# Reshaping a nanobody against a Sporosarcina SMI1/KNR4 family protein

Our target was an SMI1/KNR4 family protein from Sporosarcina.

Target sequence: MKHTLKDSSFEFSETEVIYEVLNIGELEDGLFEIEFELTFSFGFLKYSHPFIWINEDIDTLVEQLKKMDEENEGTLSVLSPGVSFAYSKYPHDENVYEFTVFMDTGYINSYMGTESKFGITVVASFDDIERWILSFIK

Starting nanobody, numbered sequentially along the chain: QVQLVESGGGLVQAGGSLRLSCAASGFTVKEYAMYWYRQAPGKEREWVAAIYTRGSYTEYADSVKGRFTISRDNAKNTVYLQMNSLKPEDTAVYYCYVFKGINYWGQGTQVTVSA

Predicted structure:
């Protein structure tokens, strides 16, 4: 099932961040791995890449979400390479953020280890961001 | 240690109501998204409802929208599922769930809805 975070900065925006869980591998002691495909969609243009997280990546991300209201801007990082996030509060609405998702496929796919980072920004409520992230475990 | 204990299940006639409770310990329910799941005999466990960390945001499976309400009482560290207009197809074991580093499930509480 695909999980979509839609940009709400203007009516008819076609900008979306999408992920689809491809596989969940159970490990010892309640630990698990999640293989997923992350897609940046700009209407007719799409870029997708697979990533693997472990439960600690999700846990770390969830803990950082709890602190998003403490600063006007910040970053969210996970333990595994390849995906990271930035946020800034939207003017005049404390529950709405400019939320940027980054891919760095150079570290994962490059023999030379070269960083190749690019991002997509959506305007979304905290509630939509939290629900989107928590869909990994739902 | 994290523990979830469900209660409030039982036998009820179709059209009736029940309120389930999930008493949590080892963590603060205010700080985590909390979920109800259910499993009917011979069926896969299915999601029913979620309450997210900003407590005005709730979400429901289509089969229960308008009939079930999830809520929490932070002072009692407890999550509730108010189930109204119950149908025989709501018969299942109901589980409370939280993700806190790993998945935690309660033991479940049986709900049986008779025609």
């Amino acid at each position: 099932m695909k999980h979509t975070l839609k940009d709400s900065s203007f009516e008819f925006s076609e900008t979306e961040v999408i992920y689809e869980v491809l596989n969940i591998g159970e490990l010892e002691d309640g630990l698990f791995e999640i293989e997923f495909e992350l897609t940046f969609s700009f209407g007719f243009l799409k870029y997708s890449h697979p990533f693997i997280w472990i439960n600690e990546d999700i846990d770390t991300l969830v803990e950082q979400l709890k602190k998003m209201d403490e600063e006007n801007e910040g970053t969210l990082s996970v333990l595994s390479p390849g995906v990271s996030f930035a946020y800034s509060k939207y003017p005049h609405d404390e529950n709405v953020y400019e939320f940027t998702v980054f891919m760095d496929t150079g570290y994962i796919n490059s023999y030379m280890g070269t960083e190749s980072k690019f991002g997509i920004t959506v305007v979304a409520s905290f509630d939509d961001i939290e629900r989107w992230i928590l869909s990994f475990i739902k | 240690q994290v523990q979830l204990v469900e209660s409030g299940g039982g036998l009820v006639q179709a059209g009736g109501s029940l309120r389930l409770s999930c008493a949590a310990s080892g963590f603060t329910v205010k700080e985590y998204a909390m979920y109800w799941y259910r499993q009917a005999p011979g069926k896969e466990r299915e999601w029913v409802a979620a309450i997210y960390t900003r407590g005005s945001y709730t979400e429901y499976a289509d089969s229960v929208k308008g009939r079930f309400t999830i809520s929490r009482d932070n002072a009692k560290n407890t999550v509730y599922l108010q189930m109204n207009s119950l149908k025989p197809e709501d018969t299942a074991v109901y589980y409370c769930y939280v993700f806190k580093g790993i998945n935690y499930w309660g033991q479940g509480t049986q709900v049986t809805v008779s025609a």

Every structure and binding outcome here came from computation, and none from experiment.

## 1. Y52F+F99I

Our first candidate, carrying Y52F+F99I, was predicted to be a far weaker binder than its parent, the starting design. It could not be placed reliably on the target, so let's look at what the original side chains did. The binder's Y52, in CDR2, lay against E130, R131 and L134 on a target helix. Its F99, in CDR3, rested on the target's hydrophobic F32, I58 and I137, along with N55 and D59. We had removed a hydroxyl at one site and an aromatic ring at the other, and could not tell which mattered. We kept the parent.

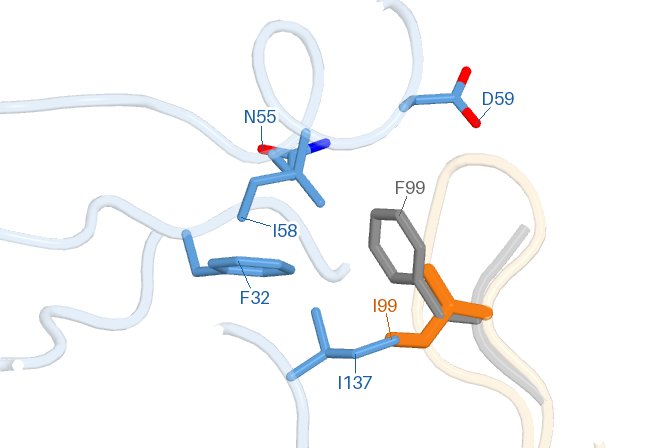
F99I laid onto the parent's pose near target F32, N55, I58, D59 and I137, with the old side chain gray, the new one orange and target residues blue. These views use one predicted model apiece and draw its polar contacts as dashes; the description keeps to bonds found in a majority of the models.

## 2. Y57W+F99N

When Y57W+F99N was computed against the parent, the outcome was strongly negative for binding. Again, no trustworthy complex emerged. In the parent, Y57 of CDR2 leaned on the target's D127 and R131 and hydrogen-bonded to R131. Tryptophan is bulkier and lacks that hydroxyl, while asparagine at binder position 99 offers a small polar amide to a largely greasy patch. Either could have hurt.

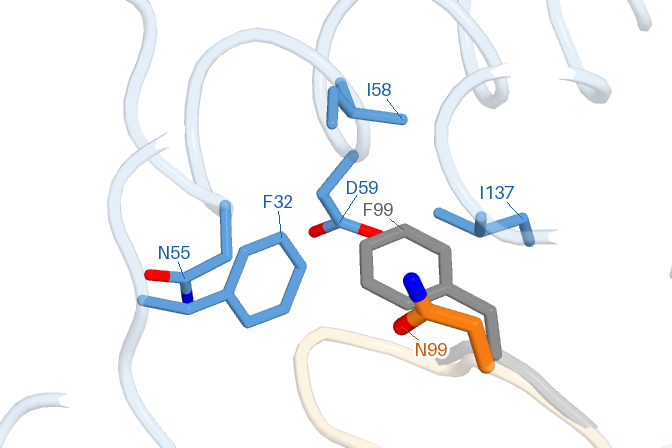
F99N laid onto the parent's pose beside target F32, N55, I58, D59 and I137.

## 3. F99V

For F99V alone, the predicted binding call was greatly weakened. Its position on the target was uncertain, but now we had a single substitution to blame. Valine is hydrophobic too, so greasiness was evidently not enough. Its short, branched side chain probably could not span the target's F32, I58 and I137 as the ring had.

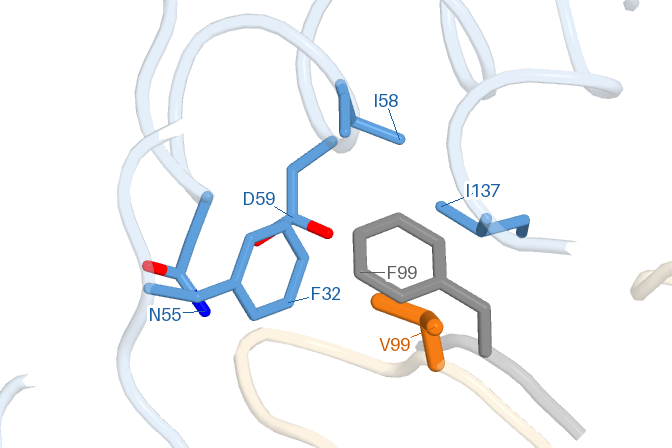
F99V with target F32, N55, I58, D59 and I137.

## 4. E59G

Next came E59G, and the computed verdict was a severely impaired binder. No dependable binding mode was found. The binder's E59, in CDR2, had lain against the target's R131 and formed a salt bridge with K138, the last residue of that chain. Glycine takes away both the charge and the packing, and makes the backbone more flexible. An acid beside those basic residues seemed valuable, although this substitution could not separate the effects.

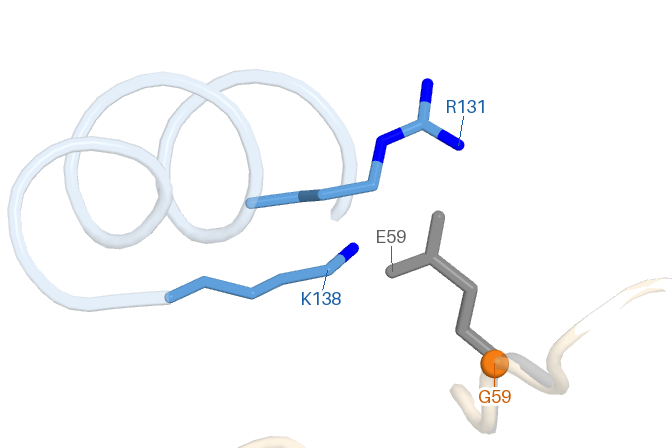
E59G laid onto the parent's pose near target R131 and K138.

## 5. Y52R

The predicted consequence of Y52R was much weaker binding. The model could not settle on a complex. Remember that the binder's tyrosine sat on target E130, R131 and L134. You might expect arginine to pair with E130, but it would also bring positive charge close to R131 and withdraw a flat ring from L134. Those costs plausibly outweighed any attraction.

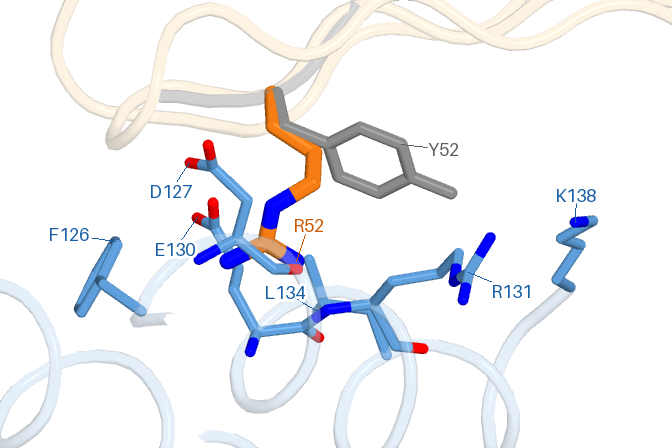
Y52R laid onto the parent's pose among target F126, D127, E130, R131, L134 and K138.

## 6. F99M

Introduced into the parent, F99M was predicted to loosen binding sharply. This candidate also lacked a credible docked arrangement. Methionine has more reach than valine, yet it is slender and flexible. I would infer that, in this parent, the patch around the target's F32, I58 and I137 needed the broad, rigid face of phenylalanine.

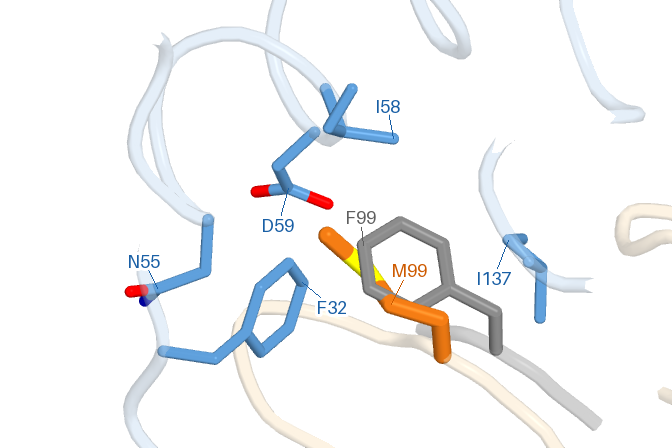
F99M with target F32, N55, I58, D59 and I137.

## 7. Y32F+Y35N

The candidate with Y32F+Y35N, both in CDR1, came out as a weaker predicted binder than the parent. The binder's Y32 had hydrogen-bonded to E63 and K66 on a target helix. Phenylalanine still packed against K66 but, having no hydroxyl, lost those bonds. Meanwhile, the binder's Y35 had only grazed target L134, I137 and K138, and the shorter asparagine made no lasting contact. Either loss could account for the decline.

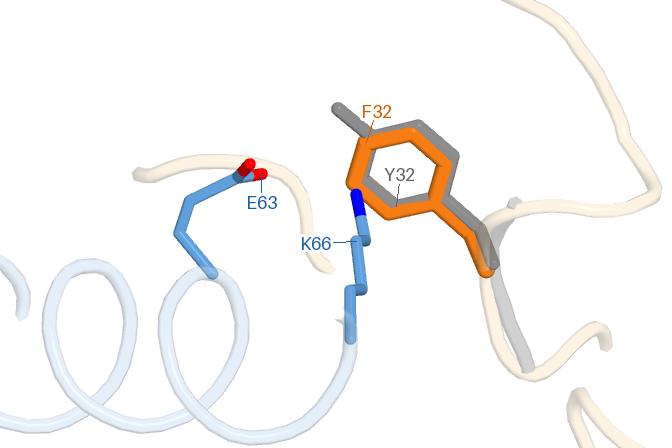
Y32F beside target E63 and K66.

## 8. Y32W+F99M

Computed against the parent, Y32W+F99M was heavily negative for binding. We had no reliable complex to inspect. Tryptophan removed the binder hydroxyl that had engaged target E63 and K66, and methionine again replaced the CDR3 ring. Since F99M alone had already caused a large predicted drop, we learned little about tryptophan at position 32.

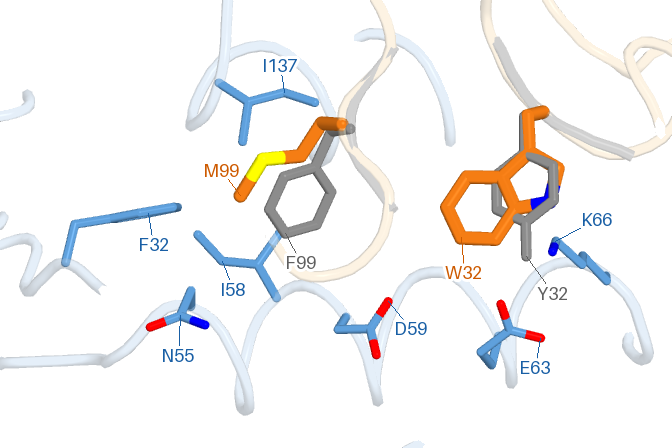
Y32W+F99M laid onto the parent's pose near target F32, N55, I58, D59, E63, K66 and I137.

## 9. Y57W

With Y57W by itself, the predicted call was weakened binding. The new ring in CDR2 still lay against the target's D127 and R131, but the hydrogen bond to R131 was gone. That makes chemical sense: tyrosine's hydroxyl can accept a hydrogen bond from arginine, whereas tryptophan's ring NH is a donor. The decline was milder than in candidate 2, suggesting that F99N had added to the damage there.

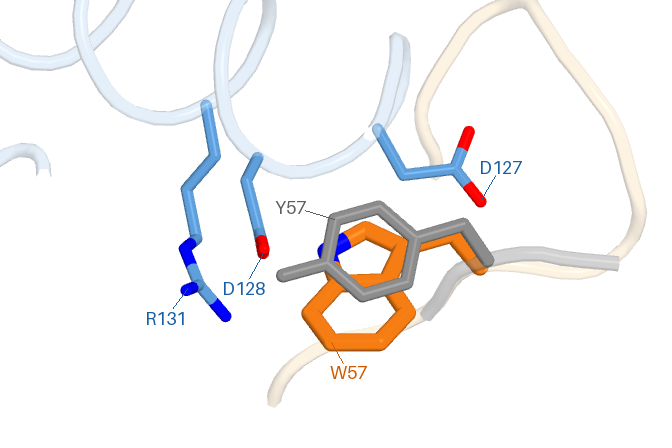
Y57W with target D127, D128 and R131.

## 10. R54K

For R54K, the computed verdict was a badly impaired binder. The binder's R54, in CDR2, had packed on the target's F126. Lysine kept that contact, added packing and a salt bridge with target D69, and hydrogen-bonded to target N95. Elsewhere, the binder's N103 settled against target F32. So the contacts looked richer, and they did not explain the result. Perhaps arginine's flat guanidinium group suited the aromatic F126 better, but that is only a guess.

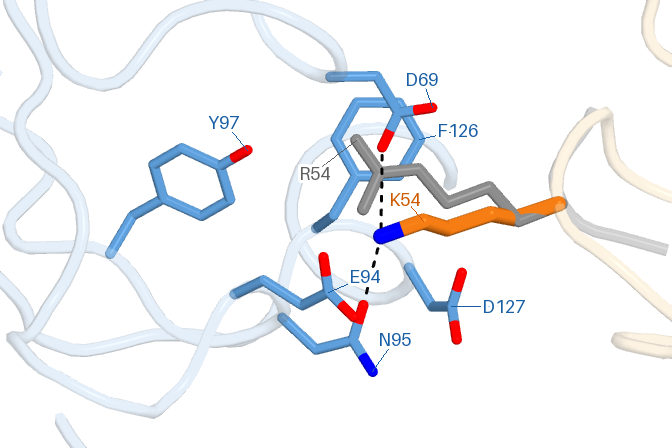
R54K among target D69, E94, N95, Y97, F126 and D127.

## 11. N103D

The modelled consequence of N103D was weakened binding. This CDR3 position only brushed the target's F32, both before and after. Elsewhere, the binder's Y52 gained a hydrogen bond to target K138, and its R54 a salt bridge with target D69. Once more, the contacts gave no explanation. A new negative charge may have been unwelcome near a hydrophobic patch on an acidic target.

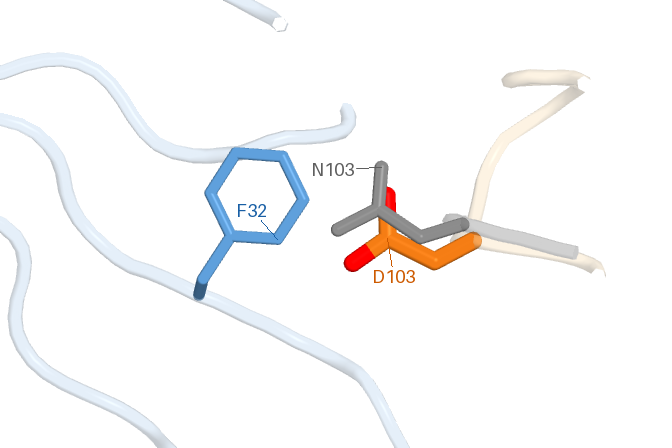
N103D beside target F32.

## 12. Y97E+F99I

Built into the parent, Y97E+F99I was predicted to loosen binding drastically. No convincing placement was obtained. The binder's Y97, in CDR3, had made only glancing contact with target I137. Glutamate would put a charge by that hydrophobic residue, while isoleucine again removed the ring at position 99. We could not divide the blame, and the starting design remained our parent.

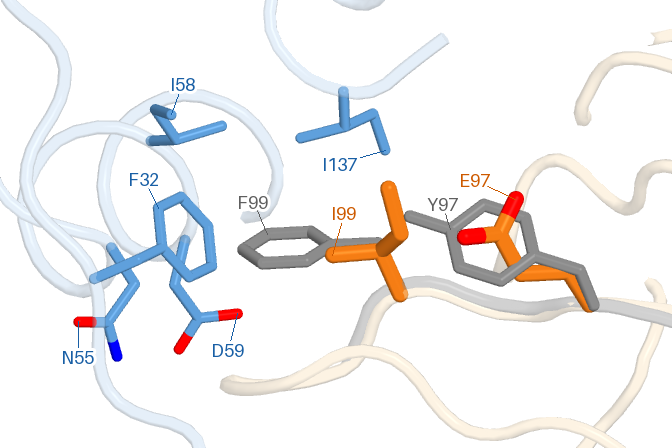
Y97E+F99I laid onto the parent's pose near target F32, N55, I58, D59 and I137.

## 13. Y35W

The candidate with Y35W was a stronger predicted binder than the parent. Tyrosine at this CDR1 position had merely skimmed the target's L134, I137 and K138. Tryptophan packed properly on L134 and I137, the hydrophobic side of that helix. Its larger ring probably filled space that tyrosine had left open. Notice the contrast with binder position 57, where the same exchange cost a hydrogen bond. We carried Y35W forward in the new parent.

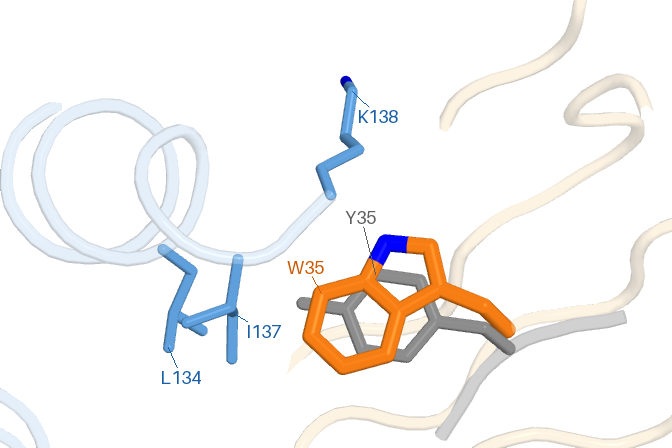
Y35W with target L134, I137 and K138.

## 14. N103F

When N103F was computed against this new parent, the outcome was essentially flat for binding. Where the binder's asparagine had scarcely reached target F32, phenylalanine packed on both F32 and I137. The binder also gained salt bridges from E31 to target K66 and from R54 to target D69, while its F99 lost contact with target N55. The added contacts brought no clear predicted benefit, so N103F was left behind.

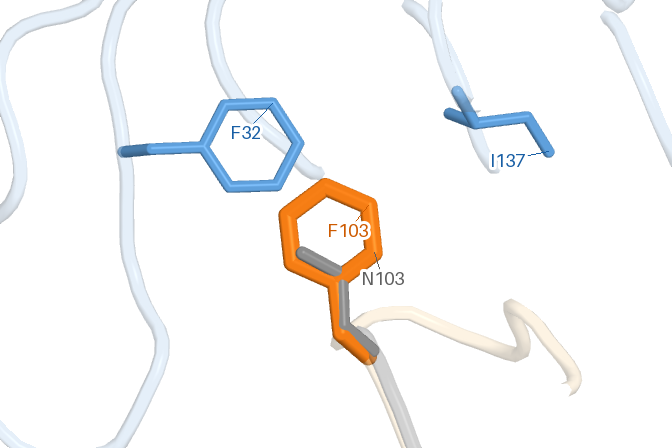
N103F beside target F32 and I137.

## 15. Y97L+F99L

For Y97L+F99L, the predicted binding call was improved relative to the parent. In that parent, the binder's Y97 hydrogen-bonded to the backbone of target I137. Leucine gave up that bond and only brushed I137, but the binder's framework residue Y37 now bonded to that backbone and packed on I137. The smaller side chain may have made room for it.

At binder position 99, leucine held on to target F32 and I137 but lost N55, I58 and D59. The binder's R54 gained a salt bridge with target D69, and its Y32 lost the bond to target E63. A ring at 99 was therefore dispensable in this setting, though we could not yet credit either substitution. Both went into the new parent.

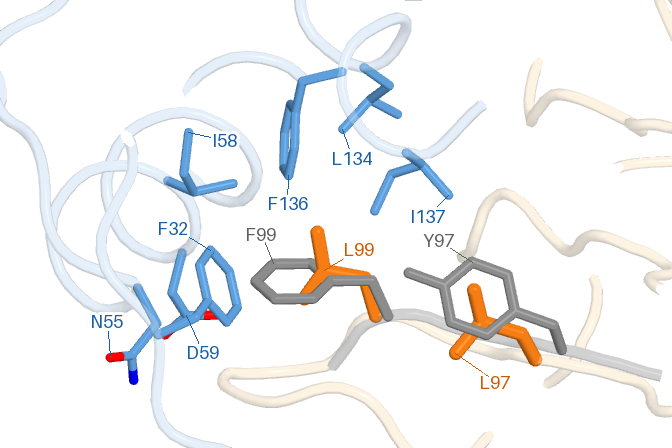
Y97L+F99L among target F32, N55, I58, D59, L134, F136 and I137.

## 16. L99F

Then came L99F, and the computed verdict was an improved binder. The restored ring kept target F32 and I137 and recovered I58 and D59, consistent with a broader side chain covering this patch better. The binder's R54 gained a hydrogen bond to target N95 while losing its packing on D69. Its Y57 gained a bond to target D128, and its Y37 stopped packing on I137 but kept the backbone bond.

With phenylalanine back, this candidate differed from candidate 13 only by Y97L. The gain in candidate 15 therefore most likely came from Y97L, in spite of F99L. We kept L99F.

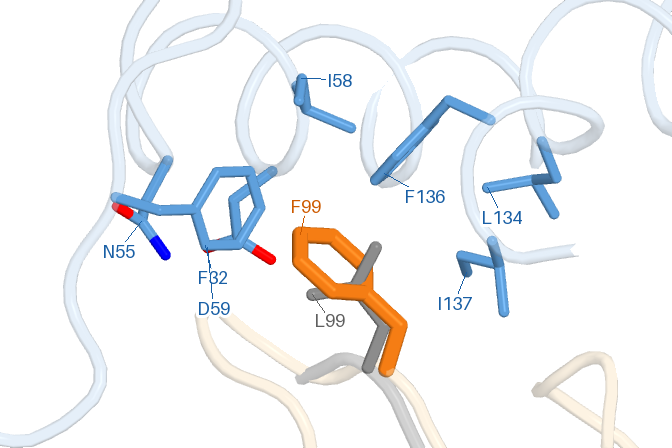
L99F among target F32, N55, I58, D59, L134, F136 and I137.

## What this target wants from a binder

The best design was candidate 16, the starting nanobody with Y35W+Y97L. It was predicted to bind far better than the start, with a confidently modelled interface.

Final sequence: QVQLVESGGGLVQAGGSLRLSCAASGFTVKEYAMWWYRQAPGKEREWVAAIYTRGSYTEYADSVKGRFTISRDNAKNTVYLQMNSLKPEDTAVYYCLVFKGINYWGQGTQVTVSA

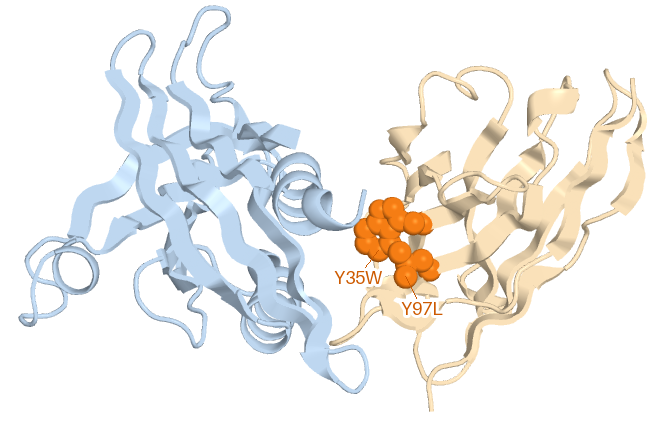
The whole final complex, with the target pale blue, the binder pale orange and side chains that differ from the start as orange spheres.

So what should you take away? On the target's hydrophobic surface, the predictions favored phenylalanine at binder position 99, covering F32, I58 and I137, and tryptophan at 35, covering L134 and I137. They preferred leucine to tyrosine at 97, possibly because it let the binder's Y37 reach the backbone of target I137.

On the charged surface, they favored keeping the binder's CDR2: Y52 against target E130 and R131, R54 against F126, Y57 hydrogen-bonded to D128 and R131, and E59 paired with R131 and K138. The binder's Y32 stayed bonded to target K66, though it was never changed alone. Hydrogen bonds from binder T53 to target E130, and from the backbone of binder G101 to target N55 and D59, also persisted, untested by substitution.

The predictions argued against smaller or more flexible side chains at binder position 99, and against arginine at 52, lysine at 54, tryptophan at 57, glycine at 59 and aspartate at 103. They also showed that extra contacts alone were a poor guide to a better design.